A lone histidine interrupts a long, largely hydrophobic helical surface on BnaA08g20020D, a protein from the Brassiceae. Against that surface lies a 71-residue minibinder built from two helices. Every structure and outcome here is computed, and none is measured.

The target's sequence is MSSRRSSRSRQSGSSRISDDQISDLVTKLQHLIPELRRRRSDKVSASKVLQETCNYIRNLHREVDDLSDRLSELLASTDDDSAEAAIIRSLLNY

The binder starts as MEEIIKELLKYLREILKKAESLEDQIKRLRKKSDGDDPAKREAIMDILEAAAARIRILKQAIEFLEEVLEQ

Structure prediction before any mutation:
Amino acid sequence: MSSRRSSRSRQSGSSRISDDQISDLVTKLQHLIPELRRRRSDKVSASKVLQETCNYIRNLHREVDDLSDRLSELLASTDDDSAEAAIIRSLLNY
Amino acid sequence: MEEIIKELLKYLREILKKAESLEDQIKRLRKKSDGDDPAKREAIMDILEAAAARIRILKQAIEFLEEVLEQ
């Protein structure tokens, strides 16, 4: 007995982006993002593709942060613990 | 839909800024470490390659989302 009522949301600005533009975006994102390629390609809603793109982007953010941490570790292991190295490390931690 | 895409773009641009700043800093470290321990030099190259790969992906995703919003 879940409520399956359709919402009237015609007043939103969503009509500015055509179905063709969304379909093109989905195709391009599926080419760019391997995780999206393995899905059933029929009836994939733009909202679902965007949600999975968000998940992928969060993973990219984490990977960039991980790379930043790895750089900080390399700077900390440098024999030159000079003021220069310390300044660079503080810049990486913002 | 349009608002969601705009939010993603804002977030992607933030990540891209971080990744580009990181890439620049790694390039400086690489130049200063050219005579150093080979293992450290390899680690620097690995991080540089990983950052460059993420930058390419980020730029492509931004371009695709911008195209939808503007054209």

Each round makes a pair of substitutions in the running best. Substituted residues always belong to the binder, and the partners they touch belong to the target.

What happens when glutamate 2 goes to valine and glutamine 25 to glutamate? The pair is predicted to be strongly deleterious, leaving no reliable pose. Valine cannot keep Glu2's salt bridge to Arg16, and the other substitution puts a charge where Gln25 rests on Leu92. Either could be responsible.

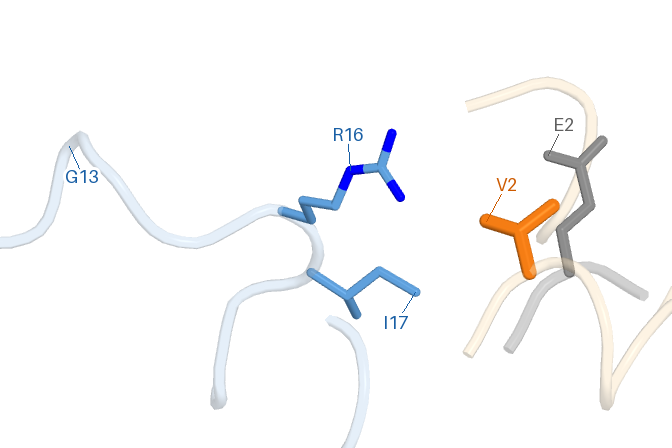
Glutamate 2 to valine near the target's Arg16 and Ile17, with the old side chain gray, the new one orange and target residues blue. Each close-up shows one of several predicted models, with close polar atoms joined by dashes; only those that persist from model to model count as bonds in the text.

How about isoleucine 47 to leucine with phenylalanine 64 to alanine? The predicted effect is neutral. Leu47 still meets Leu67 and Arg70 and trades Leu74 for Leu71, while Ala64 keeps Lys28 but loses Leu32. The binder shifts, and contacts gained elsewhere may offset those lost.

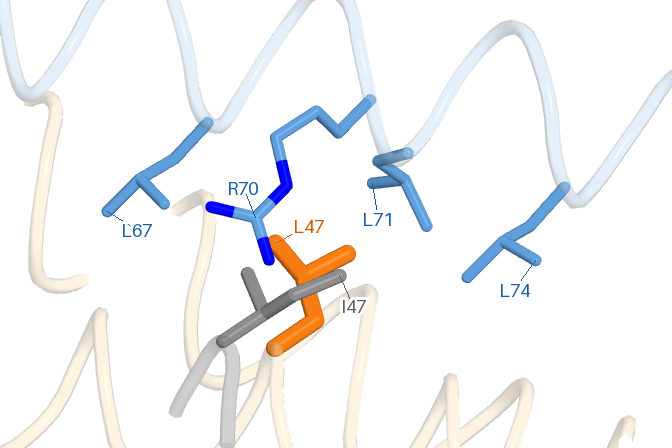
Isoleucine 47 to leucine beside the target's Leu67, Arg70, Leu71 and Leu74.

What of lysine 18 to leucine and isoleucine 47 to glutamate? They are predicted to be severely deleterious, and the complex cannot be placed with confidence. Leucine cannot reproduce Lys18's hydrogen bond to His61 or its salt bridge to Asp65. Glu47, meanwhile, brings a charge to a spot flanked by leucines, where shedding water would be costly.

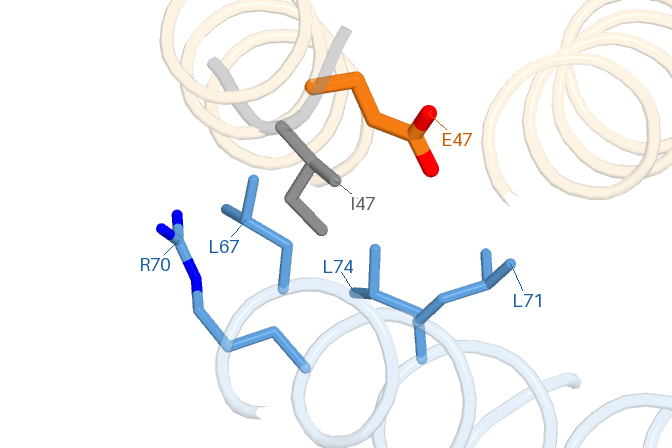
Isoleucine 47 to glutamate, overlaid on the earlier pose, with the target's Leu67, Arg70, Leu71 and Leu74.

How does the binder take glutamate 2 to lysine and arginine 54 to glutamate? This double charge reversal is predicted to be strongly deleterious. Lys2 keeps Ile17 but loses the bridge to Arg16. On the second helix, Arg54's bridge to Glu63 gives way to a close approach of like charges, which probably repel, and the pose moves.

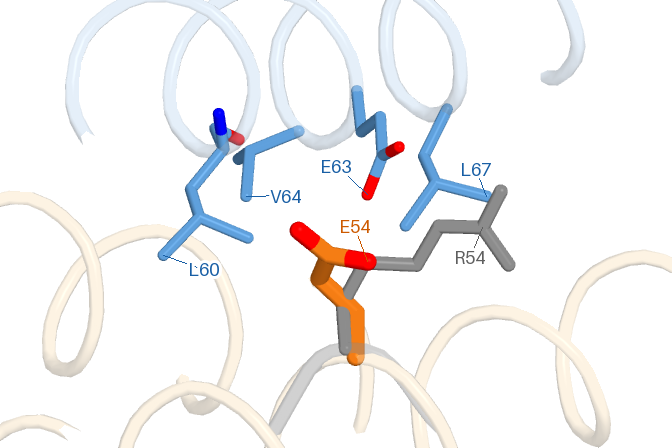
Arginine 54 to glutamate near the target's Glu63 and Val64, with the old binder overlaid on the new pose.

What follows from leucine 8 to alanine and tyrosine 11 to threonine? The pair is predicted to be highly deleterious, with no dependable pose. Leu8 lies against Cys54, while Tyr11 covers Ile57, Arg58 and His61 and hydrogen-bonds to that histidine. The shorter replacements probably cannot reach as far.

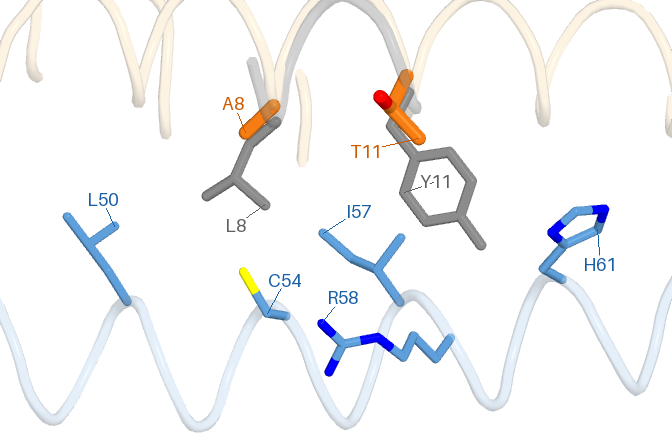
Tyrosine 11 to threonine and leucine 8 to alanine, overlaid on the earlier pose, near the target's Cys54, Ile57, Arg58 and His61.

And isoleucine 26 to phenylalanine with isoleucine 57 to threonine? These are predicted to be strongly deleterious. Phe26 adds Leu67 and Leu74 to its Leu71 contact, and Thr57 leaves Leu32 for Tyr56 and Leu60. But the binder shifts, losing its hold on Leu75 and Lys18's bond to His61, so local gains may come at the expense of overall fit.

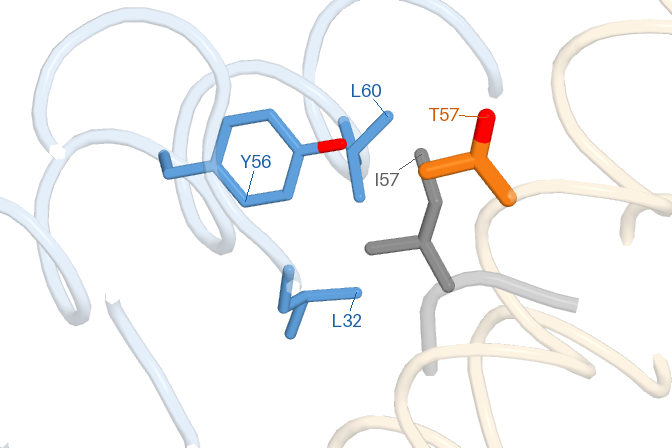
Isoleucine 57 to threonine with the target's Leu32, Tyr56 and Leu60.

What do methionine 1 to threonine and glutamate 67 to glutamine do? They are predicted to be markedly deleterious, and no credible pose emerges. Met1 nestles against Ala46, Ser47 and Leu50, and Glu67 pairs with Lys28. Uncharged glutamine cannot form that salt bridge, though its share of the damage is unclear.

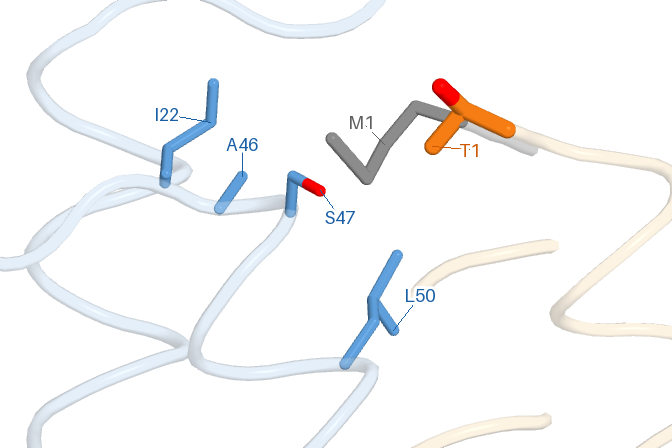
Methionine 1 to threonine near the target's Ala46, Ser47 and Leu50.

Where do leucine 8 to histidine and leucine 22 to methionine lead? The pair is predicted to be strongly deleterious, again without a trustworthy pose. A polar ring may suit the spot beside Cys54 poorly, and flexible methionine may not match Leu22's fit against Leu67, Ser68 and Leu71.

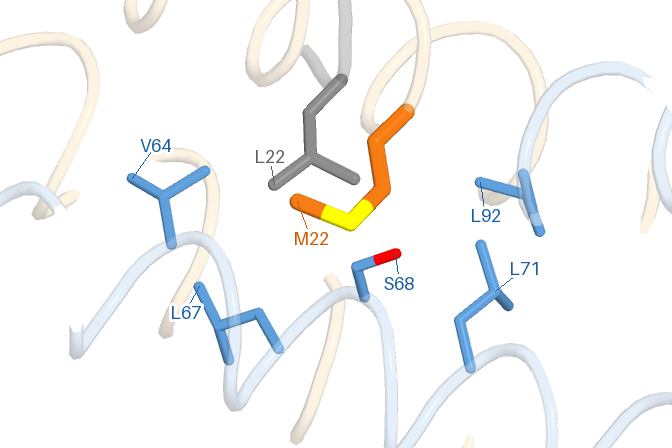
Leucine 22 to methionine near the target's Leu67, Ser68 and Leu71.

What about methionine 1 to valine and leucine 65 to tyrosine? This is predicted to be severely deleterious, and the binder's placement becomes uncertain. Valine has less reach toward Leu50 than methionine, and tyrosine may be too bulky or polar for the place where Leu65 meets Leu25.

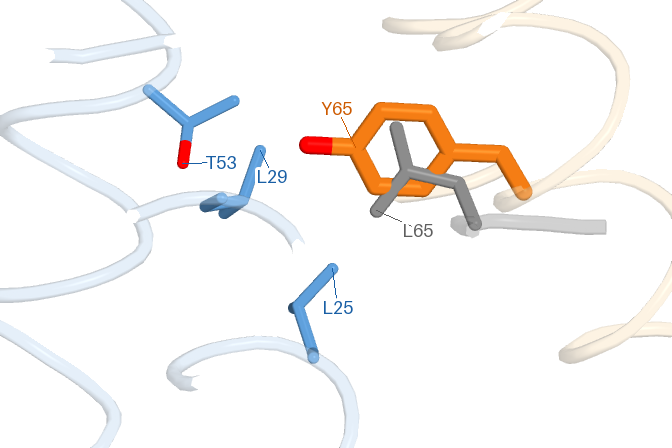
Leucine 65 to tyrosine with the target's Leu25, Leu29 and Thr53.

How do the same positions respond to methionine 1 to serine and leucine 65 to isoleucine? The result is predicted to be neutral. Ser1 gives up methionine's packing and only grazes Ile22, while Ile65 keeps Leu25. Met1 thus looks dispensable, which casts suspicion on Gln67 and Tyr65 in the earlier rounds without proving the case.

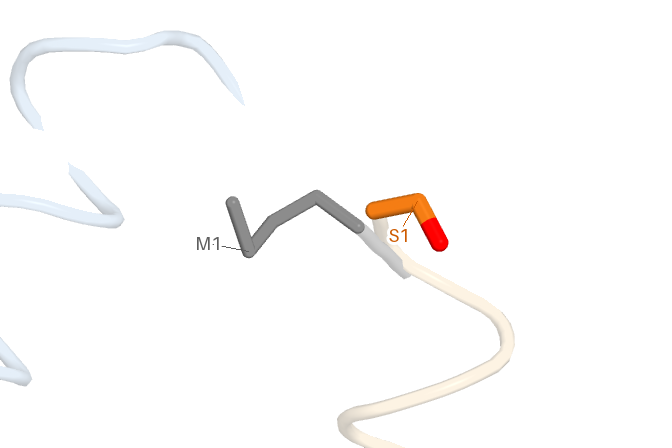
Methionine 1 to serine, with the old binder overlaid on the new pose and no target residue close enough to draw.

What comes of leucine 22 to glycine and isoleucine 57 to valine? They are predicted to be deleterious. Val57 keeps Leu32 and adds Leu60, but Gly22 loses leucine's packing and merely brushes Val64 and Ser68. Glycine also tends to destabilize helices. The pose shifts, and Tyr11's hydrogen bond moves from His61 to Arg58.

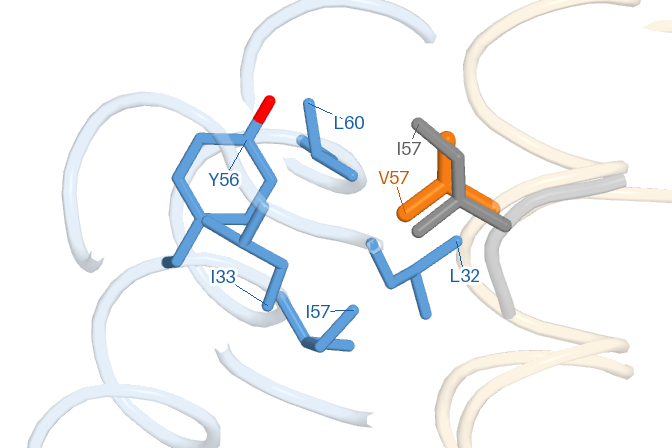
Isoleucine 57 to valine near the target's Leu32, Tyr56 and Leu60, with the old binder overlaid on the new pose.

What is the effect of isoleucine 15 to phenylalanine and valine 68 to alanine? The pair is predicted to be beneficial and becomes the running best. Where Ile15 packs only against His61, Phe15 spreads over Ile57, Leu60, His61 and Val64. Ala68 keeps Leu25 and lets go of Ile17. The ring's broader coverage is a plausible cause, though neither substitution is tested alone.

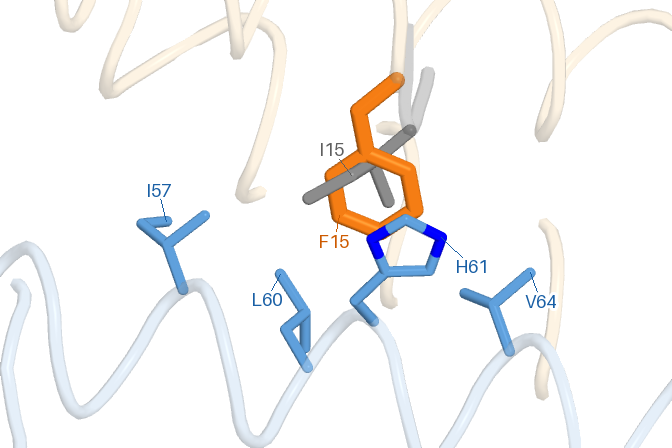
Isoleucine 15 to phenylalanine with the target's Ile57, Leu60, His61 and Val64.

How do alanine 19 to glutamate and leucine 29 to isoleucine fare on this new background? They are predicted to be strongly deleterious. Position 19 skims Val64 before and after, but Ile29 has no stable contact where leucine reaches Leu71 and Leu75. Branching nearer the backbone may cost it that reach. Lys18's bridge to Asp65 also disappears.

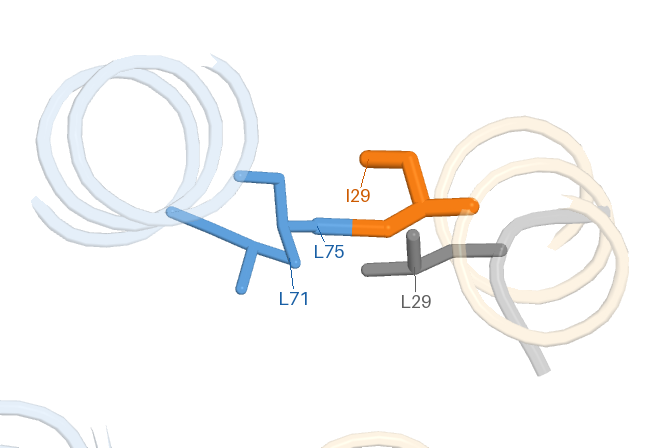
Leucine 29 to isoleucine near the target's Leu71 and Leu75, with the old binder overlaid on the new pose.

What about leucine 12 to lysine with phenylalanine 64 to valine? This is predicted to be highly deleterious, yielding no reliable pose. Valine shrinks the side chain facing Lys28 and Leu32, but alanine is tolerated there in an earlier pair. The likelier problem is a charge where Leu12 meets the target's Ile57.

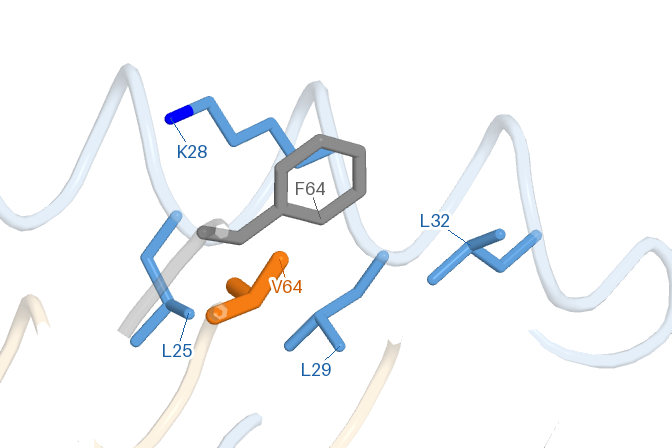
Phenylalanine 64 to valine near the target's Lys28 and Leu32.

What happens with lysine 18 to glutamine and alanine 61 to leucine? Together they are predicted to be beneficial, and both join the running best. Gln18 keeps the hydrogen bond to His61 and replaces the Asp65 salt bridge with a hydrogen bond. Leu61 settles against Leu32, which alanine hardly reaches. Added nonpolar burial alongside preserved polar pairing may explain the gain.

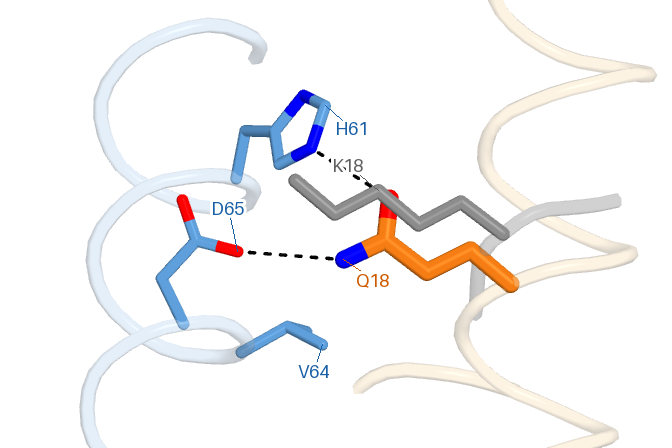
Lysine 18 to glutamine with the target's His61, Val64 and Asp65.

Where do isoleucine 5 to lysine and lysine 40 to arginine leave things? They are predicted to be strongly deleterious. Arg40 hydrogen-bonds to the backbone of Leu74, which lysine only grazes. Lys5, however, abandons isoleucine's packing on Leu25 and just brushes Gln21, probably the costlier change.

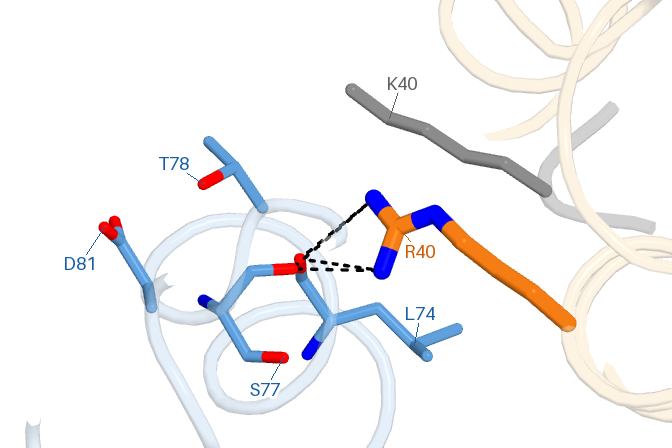
Lysine 40 to arginine near the target's Leu74, Ser77 and Thr78.

And methionine 1 to histidine with isoleucine 47 to phenylalanine? The predicted effect is neutral. His1 keeps Ile22 and Leu50, loses Ile17 and Ala46, and hydrogen-bonds to Ser47. Phe47 adds Leu71 and Leu74, but the binder's Ala43 and Ile44 lose Leu74, so the trade may simply balance.

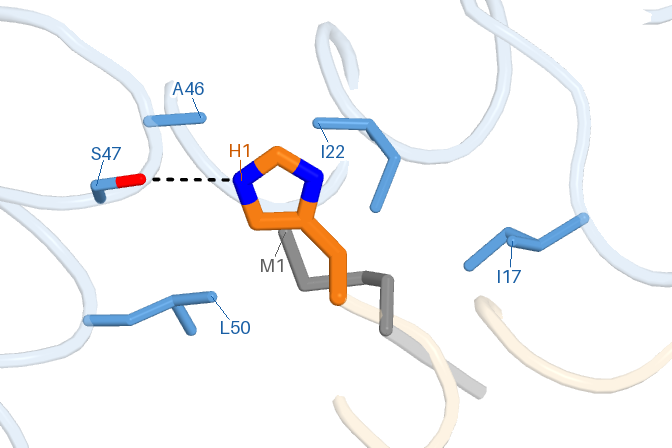
Methionine 1 to histidine with the target's Ile17, Ile22, Ala46, Ser47 and Leu50.

The best design overall carries Phe15, Gln18, Leu61 and Ala68. It is predicted to be far better than the start, with a confidently modelled interface.

Its sequence is MEEIIKELLKYLREFLKQAESLEDQIKRLRKKSDGDDPAKREAIMDILEAAAARIRILKQLIEFLEEALEQ

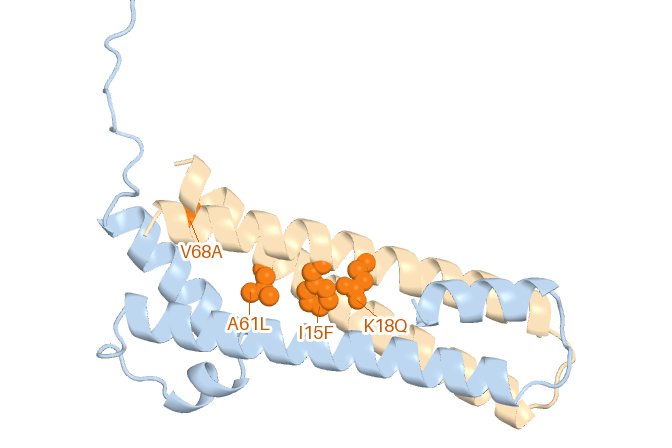
The final complex, with the target pale blue, the binder pale orange and side chains that differ from the start as orange spheres.

So what does this target want? The predictions favor a continuous hydrophobic face, with binder positions 5, 8, 12, 22 and 29 covering the target's Leu25, Cys54, Ile57, Leu67 and Leu75. They favor an aromatic ring at 15 over Leu60, His61 and Val64, and a leucine at 61 against Leu32. Around the target's histidine they favor hydrogen-bonding side chains, Tyr11 and Gln18, and along the edges complementary charges, with Arg54 facing Glu63 and Glu67 facing Lys28. Position 1 has some latitude, and 47 accepts several large nonpolar residues.

Since substitutions always come in pairs, each of these preferences is an inference. With that caution, the predictions argue against charges at 5, 12 or 47, an acid facing Glu63, removing the acid near Arg16, a tyrosine at 65, and shortening the reach of positions 8, 11, 22 or 29.